# A nanobody against a plant SUI1 homolog

The target is a flowering-plant (Mesangiospermae) homolog of the protein translation factor SUI1.

Target sequence: MSDLDSQVPSAFDPFAEANAEDSGAGAGSKNYVHVRVQQRNGRKSLTTVQGLKKEYSYNKILKDLKKEFCCNGTVVQDSELGQVIQLQGDQRKNVATFLVQAGLAKKESIKIHGF

Starting nanobody (VHH) sequence: EVQLVESGGGVVQPGGSLRLSCAASGFTFSNYHMHWVRQAPGKGPEWVSSILWKVDIELYADSVKGRFTISRDNSKNTLYLQMNSLRPEDTALYYCARTPPDTEVDGPDLSIIDYSSQGTLVTVSS

In silico complex, binder last:
Amino acid sequence: MSDLDSQVPSAFDPFAEANAEDSGAGAGSKNYVHVRVQQRNGRKSLTTVQGLKKEYSYNKILKDLKKEFCCNGTVVQDSELGQVIQLQGDQRKNVATFLVQAGLAKKESIKIHGF
Amino acid sequence: EVQLVESGGGVVQPGGSLRLSCAASGFTFSNYHMHWVRQAPGKGPEWVSSILWKVDIELYADSVKGRFTISRDNSKNTLYLQMNSLRPEDTALYYCARTPPDTEVDGPDLSIIDYSSQGTLVTVSS
């Protein structure tokens, strides 16, 4: 399941069913935060974070994440998903812990993909 | 013992400015989300603004965006609210409040507050 996600980094693989059935109202309908890894053979992993509240400043969150994890990262604009945070490496566990500690998401609202 | 003590309230004309301060003691201030809440005469509490403890994120109610700025100084254990372009409808008793870490901050949800101050009155009138 996760192997196909590692080869389609843009759009963040809309086929990755985040344990939701096809009854949803679309992206962000359940206010889940999706944390994914994009693993490619012979290339560094990327961790993506999608679905944080749009009123948050993603650049400020990114700045704090990069400082906390000592990694590179950027905010990208996706035509379907809106703003998405990308971090160098497999930061899935670190991101999930950070988001809860920082008050940015509830633990039960975070979906970690790719393990 | 947890204490939150606010100051800086008073009477000001429409279009004026005030800066509220909230001095914290008895807890590790830098580990708490902090909020400003107001209660206008005859009305219930209204969330105004929040500042998160771990990230540089500030949240504002739509009614105050662009006019109010929340900030904190962890070295002084003090929370601030800069209020500009004040309007008569900003008249209220203003409280500072806290929320523990590991709690999602949802601005209008006041149930996440575990301690709040007594309040300082801000009156905006000509």

The site spans two helical stretches of the target, Lys60 to Glu68 and Phe98 to Ala102, and the adjoining loops, Lys53 to Ser57 and Gly103 to Lys106. Numbering is sequential along each chain and follows no antibody scheme. All structures and binding effects here are computed, not measured. Each design is compared with the best so far, called the reference.

## The binder's CDR2 and CDR3 loops

The first design makes the swap L52W, where binder Leu52 rests against target Leu104. The prediction is that L52W weakens binding. The model cannot place this variant reliably, so crowding by the larger ring is only a possible explanation.

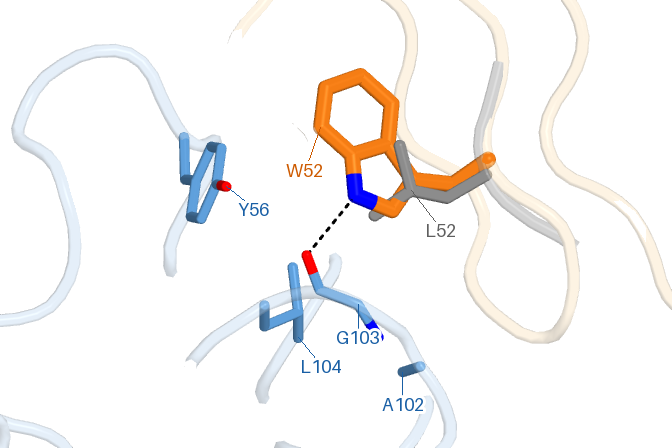
L52W, with the old side chain in gray, the new one in orange, and target Tyr56, Ala102, Gly103 and Leu104 in blue. In every panel, a dashed line is a polar contact in that particular model; a bond that most other predictions lack is treated as absent in the text.

W53Y/K54R changes two neighbors. Binder Trp53 touches target Gln101 and hydrogen-bonds to its backbone, while binder Lys54 forms a salt bridge with target Glu68 and lies along Phe98, Gln101 and Ala102. Under these swaps, predicted binding is far worse. No dependable pose emerges, and neither swap can be blamed individually.

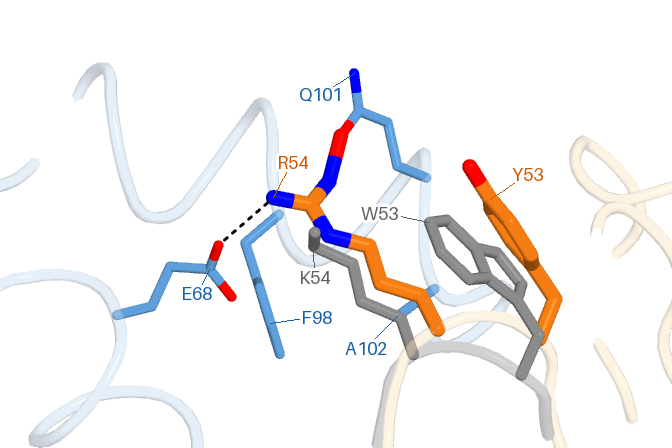
W53Y/K54R beside target Glu68, Phe98, Gln101 and Ala102.

D56S/D102N removes two negative charges. Binder Asp56 touches target Lys60 and hydrogen-bonds through its backbone to Asp64, while binder Asp102 meets target Gln101, backbone to backbone. The variant gives a predicted affinity gain and becomes the reference. Ser56 and Asn102 keep the hydrogen bonds, although Ser56 no longer touches Lys60. Less repulsion near target Asp64 may help, but the swaps are not tested separately.

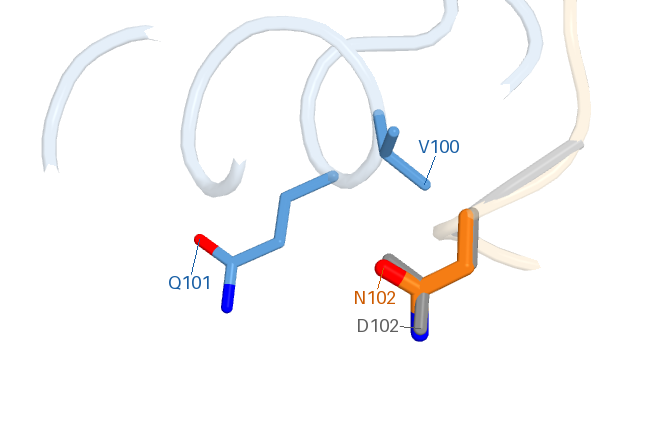
D102N beside target Val100 and Gln101.

E104Y replaces binder Glu104, which forms a salt bridge with target Lys53 and touches Ala105 and Lys106. The swap is predicted to improve binding and is carried forward with D56S/D102N. Tyr104 gives up the salt bridge but adds contact with target Leu104, while binder Asn102 loses its packing against target Gln101. Covering nonpolar surface seems to be worth more here than an ion pair, which must compete with water.

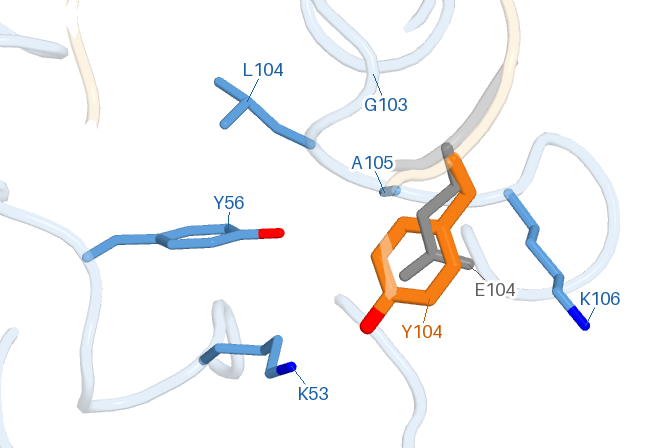
E104Y beside target Lys53, Tyr56 and Gly103 to Lys106.

## Contacts around the target helices

W53F/Y104H alters binder Trp53, hydrogen-bonded to the target Gln101 backbone, and binder Tyr104, which covers target Leu104, Ala105 and Lys106. In the modelled complex, this is a strongly affinity-reducing change. His104 keeps the same neighbors, and Phe53 still touches Gln101 but loses the hydrogen bond. Phenylalanine's lack of a ring NH, histidine's greater polarity, or both could be responsible.

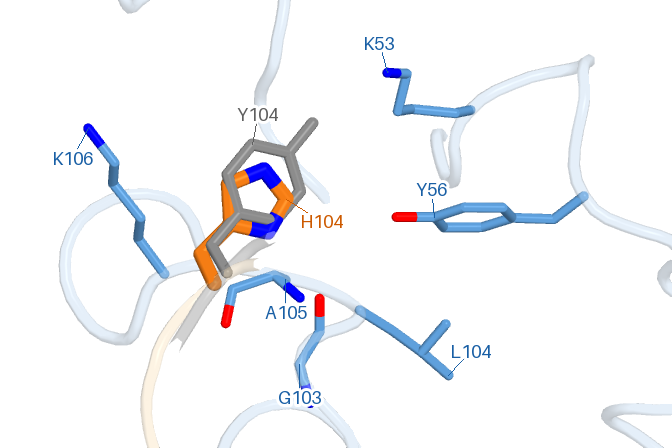
Y104H with target Lys53, Tyr56 and Gly103 to Lys106.

V55D/Y104L again replaces that tyrosine, along with binder Val55, which sits among target Lys60, Ile61, Asp64 and Phe98. The expectation is that the pair weakens binding greatly. The complex cannot be modelled with confidence. A carboxylate in a partly nonpolar pocket beside Asp64 is a plausible cause, though its effect is not isolated.

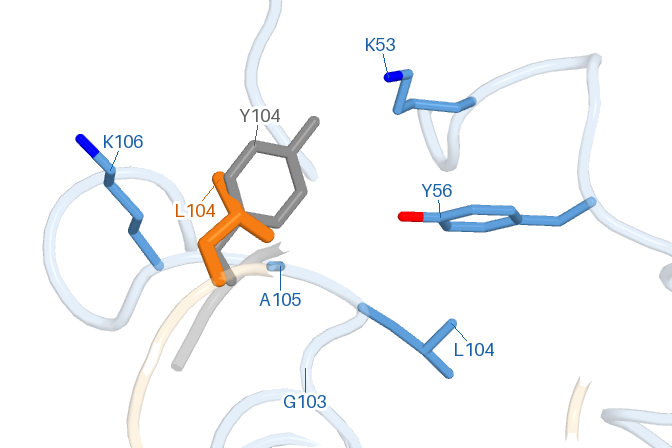
Y104L with target Lys53, Tyr56 and Gly103 to Lys106.

P101L replaces binder Pro101, which only grazes target Gln101. With this swap, computed binding is far worse. Leu101 is just as peripheral, but binder Trp53 loses its hydrogen bond and binder Lys54 leaves target Phe98 and Gln101, despite new contacts nearby with target Ala102. Proline restricts the backbone and may hold CDR3 in a shape that supports the neighboring loop.

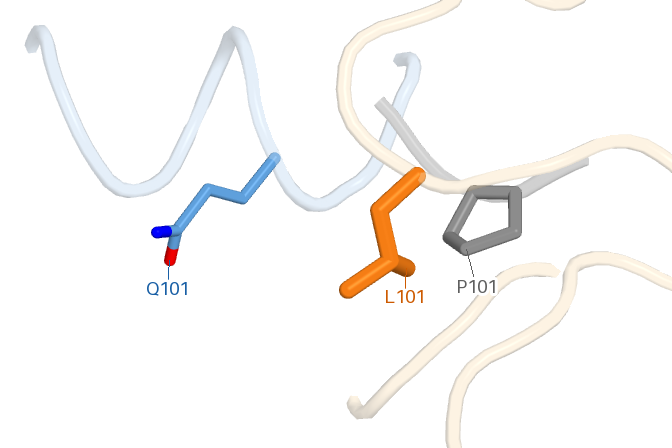
P101L beside target Gln101.

V55L/Y104N enlarges the binder valine lodged between the target helices and puts an amide in place of the tyrosine covering target Leu104 to Lys106. The result is a large predicted affinity loss. With no reliable pose, contacts cannot explain it; crowding at position 55 and lost nonpolar surface at 104 are both possible.

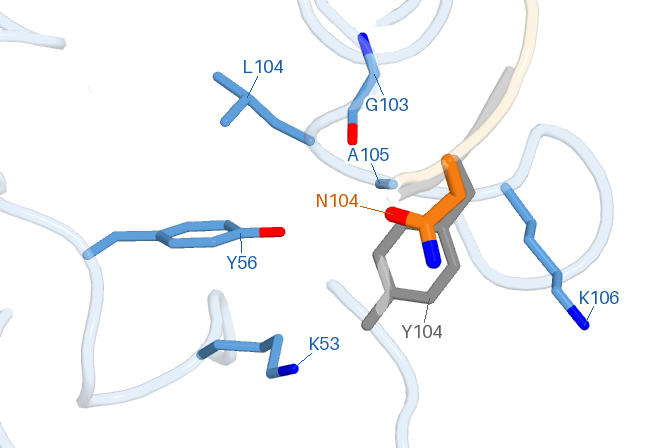
Y104N, with the variant laid onto the earlier design's pose, near target Lys53, Tyr56 and Gly103 to Lys106.

K54S shortens binder Lys54, which pairs with target Glu68 and lies across Phe98, Gln101 and Ala102. The swap sharply weakens modelled binding. Ser54 loses these contacts and merely brushes target Asp64. Lysine probably serves two purposes, with its hydrocarbon stem covering one helix and its charged tip reaching the other.

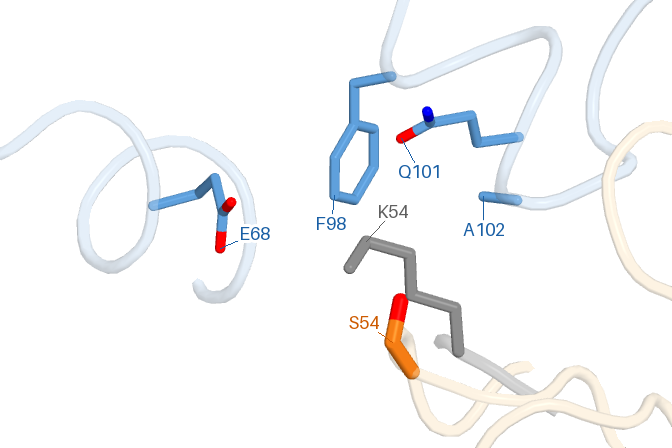
K54S beside target Glu68, Phe98, Gln101 and Ala102.

## Contacts around the target loops

I57L/Y104N changes binder Ile57, which touches target Tyr56, Ser57, Lys60 and Ile61, together with binder Tyr104 over target Leu104 to Lys106. The pair is predicted to weaken binding to the target. Leu57 loses Lys60 and Ile61. Asn104 trades packing against target Leu104 for hydrogen bonds to Tyr56 and the Gly103 and Leu104 backbone, and binder Glu58 gains a salt bridge with target Lys60. The added polar contacts apparently do not repay the lost packing.

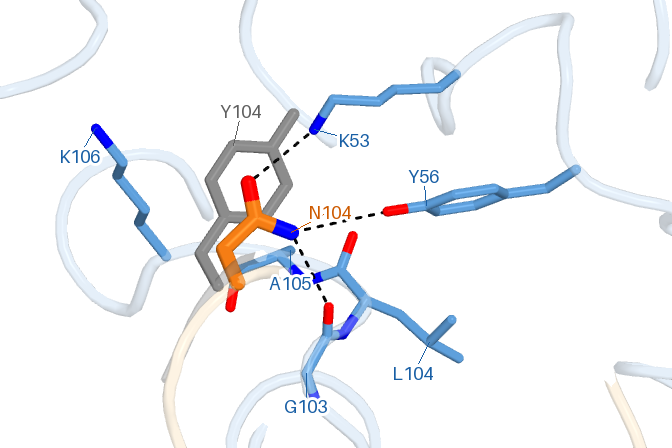
Y104N near target Lys53, Tyr56 and Gly103 to Lys106.

Y104W enlarges the binder ring that covers target Leu104, Ala105 and Lys106. In the computed complex it is roughly affinity-neutral, so the reference keeps tyrosine. Trp104 retains those contacts, reaches target Lys53, and hydrogen-bonds to target Tyr56 and the Leu104 backbone. The position seems to have room for bulk, but the contacts do not explain why the additions bring no clear benefit.

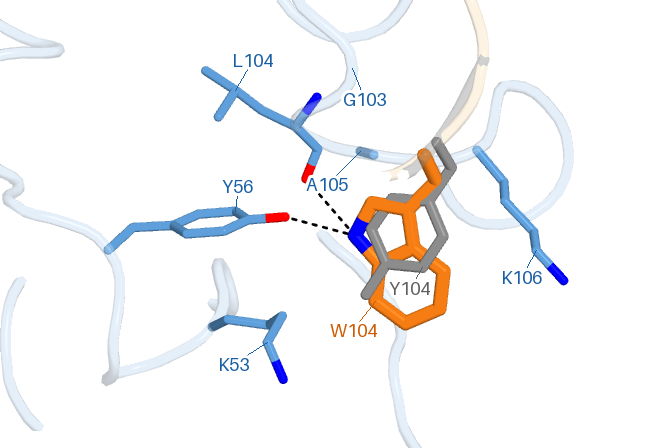
Y104W near target Lys53, Tyr56 and Gly103 to Lys106.

Y104N now removes the same ring from the same target patch with no accompanying swap. The model suggests that it weakens binding greatly. Asn104 hydrogen-bonds to the target Gly103 backbone and keeps Ala105 and Lys106, but leaves Leu104, and binder Asn102 loses its backbone bond to target Gln101. A small polar side chain may seat CDR3 poorly. This swap could therefore account for the losses in both earlier designs containing it, leaving V55L and I57L unresolved.

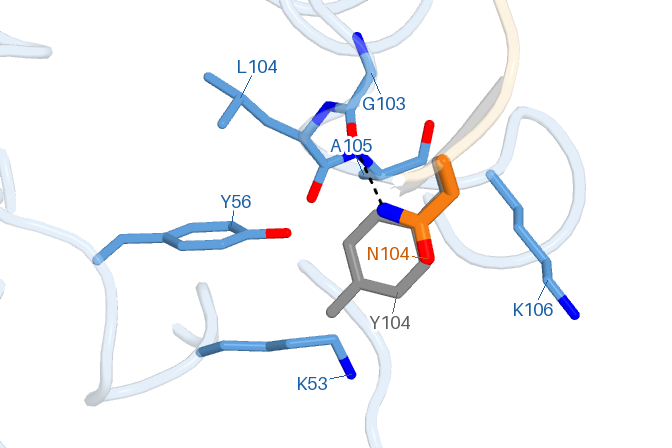
Y104N, with the old binder laid onto the new pose, near target Lys53, Tyr56 and Gly103 to Lys106.

G107P replaces binder Gly107, which has no persistent contact with the target. Under G107P, predicted binding is far worse, and no trustworthy pose is found. Glycine can adopt backbone angles closed to proline, so the swap may distort CDR3.

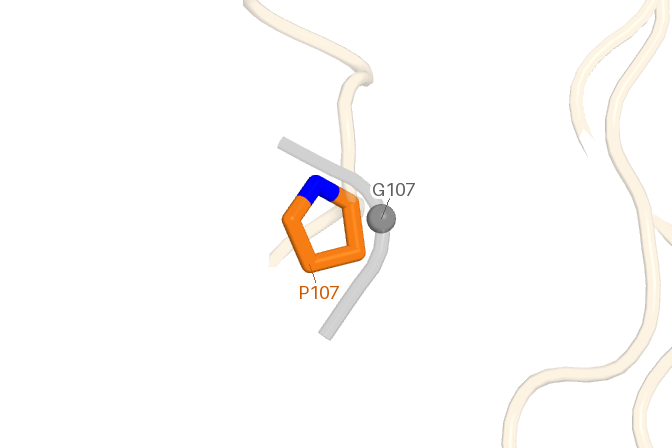
G107P, with no target residue close enough to be drawn.

Y104V puts a small branched side chain where binder Tyr104 meets target Leu104, Ala105 and Lys106. Predicted affinity is near parity, and the reference stands. Val104 touches only Ala105 and Lys106. Some CDR2 contacts lapse, while binder Leu59 reaches target Glu55 and the binder Val105 backbone bonds to target Tyr56. Valine and asparagine both lose target Leu104, so their different outcomes suggest that nonpolar character matters more than size or that particular contact.

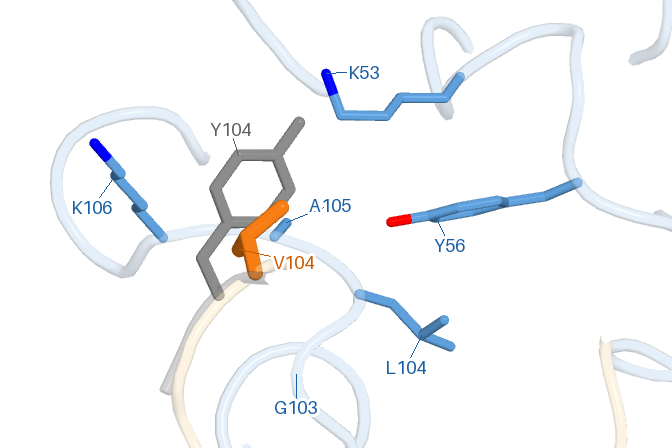
Y104V near target Lys53, Tyr56 and Gly103 to Lys106.

L52W returns, now on the D56S/D102N/E104Y reference, where binder Leu52 still rests against target Leu104. Here it improves predicted binding and is kept. Trp52 touches target Tyr56 and Leu104 and hydrogen-bonds to the Gly103 backbone. Binder Glu58 also pairs with target Lys60, and binder Leu59 reaches target Glu55. The indole appears to bridge the two target loops while its NH meets a backbone carbonyl. The same swap fares worse in the starting design, so the intervening swaps presumably let the ring fit, although which of them matters is unknown.

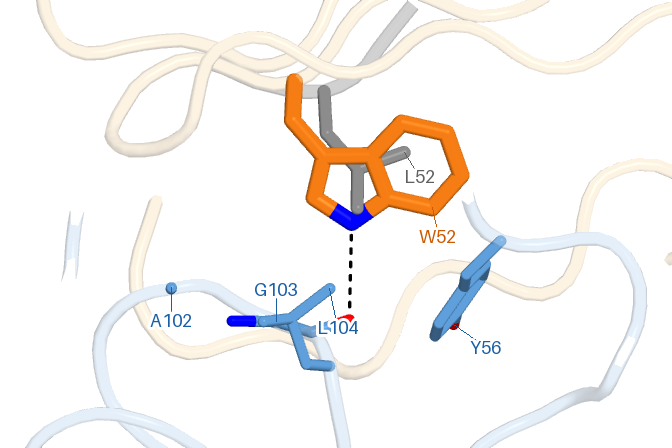
L52W beside target Tyr56, Ala102, Gly103 and Leu104.

## The whole interface

The best design overall is L52W/D56S/D102N/E104Y. Its interface is modelled with confidence, and its predicted binding is far better than that of the starting nanobody.

Final sequence: EVQLVESGGGVVQPGGSLRLSCAASGFTFSNYHMHWVRQAPGKGPEWVSSIWWKVSIELYADSVKGRFTISRDNSKNTLYLQMNSLRPEDTALYYCARTPPNTYVDGPDLSIIDYSSQGTLVTVSS

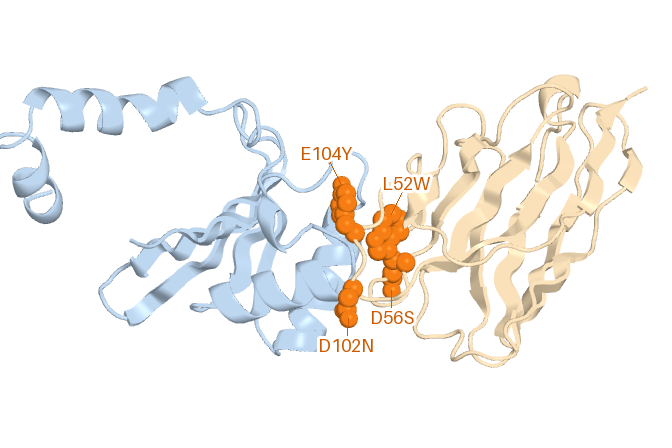
The final complex, with the target in pale blue, the binder in pale orange and the side chains that differ from the start as orange spheres.

Against the target helices, the predictions favor a long, positively charged side chain at binder position 54, where lysine spans target Phe98 and Glu68. They also support keeping the hydrogen-bond donor of binder Trp53 and the compact nonpolar side chains of Val55 and Ile57, though these are only changed alongside other swaps. Neutral serine and asparagine at binder positions 56 and 102 are preferred, as a pair, to aspartates.

Against the target loops, the predictions favor a largely nonpolar residue at binder position 104, with tyrosine, tryptophan and valine about equal, and tryptophan at 52 once the other retained swaps are present. Binder Asn102 and Val105 pair with the target backbone, while binder Glu58 and Asp106 supply negative charges for target Lys60 and Lys53. In the binder, the predictions argue against shortening Lys54 to serine, placing asparagine at 104, or disturbing Pro101 and Gly107, which scarcely meet the target but probably shape the loop that does.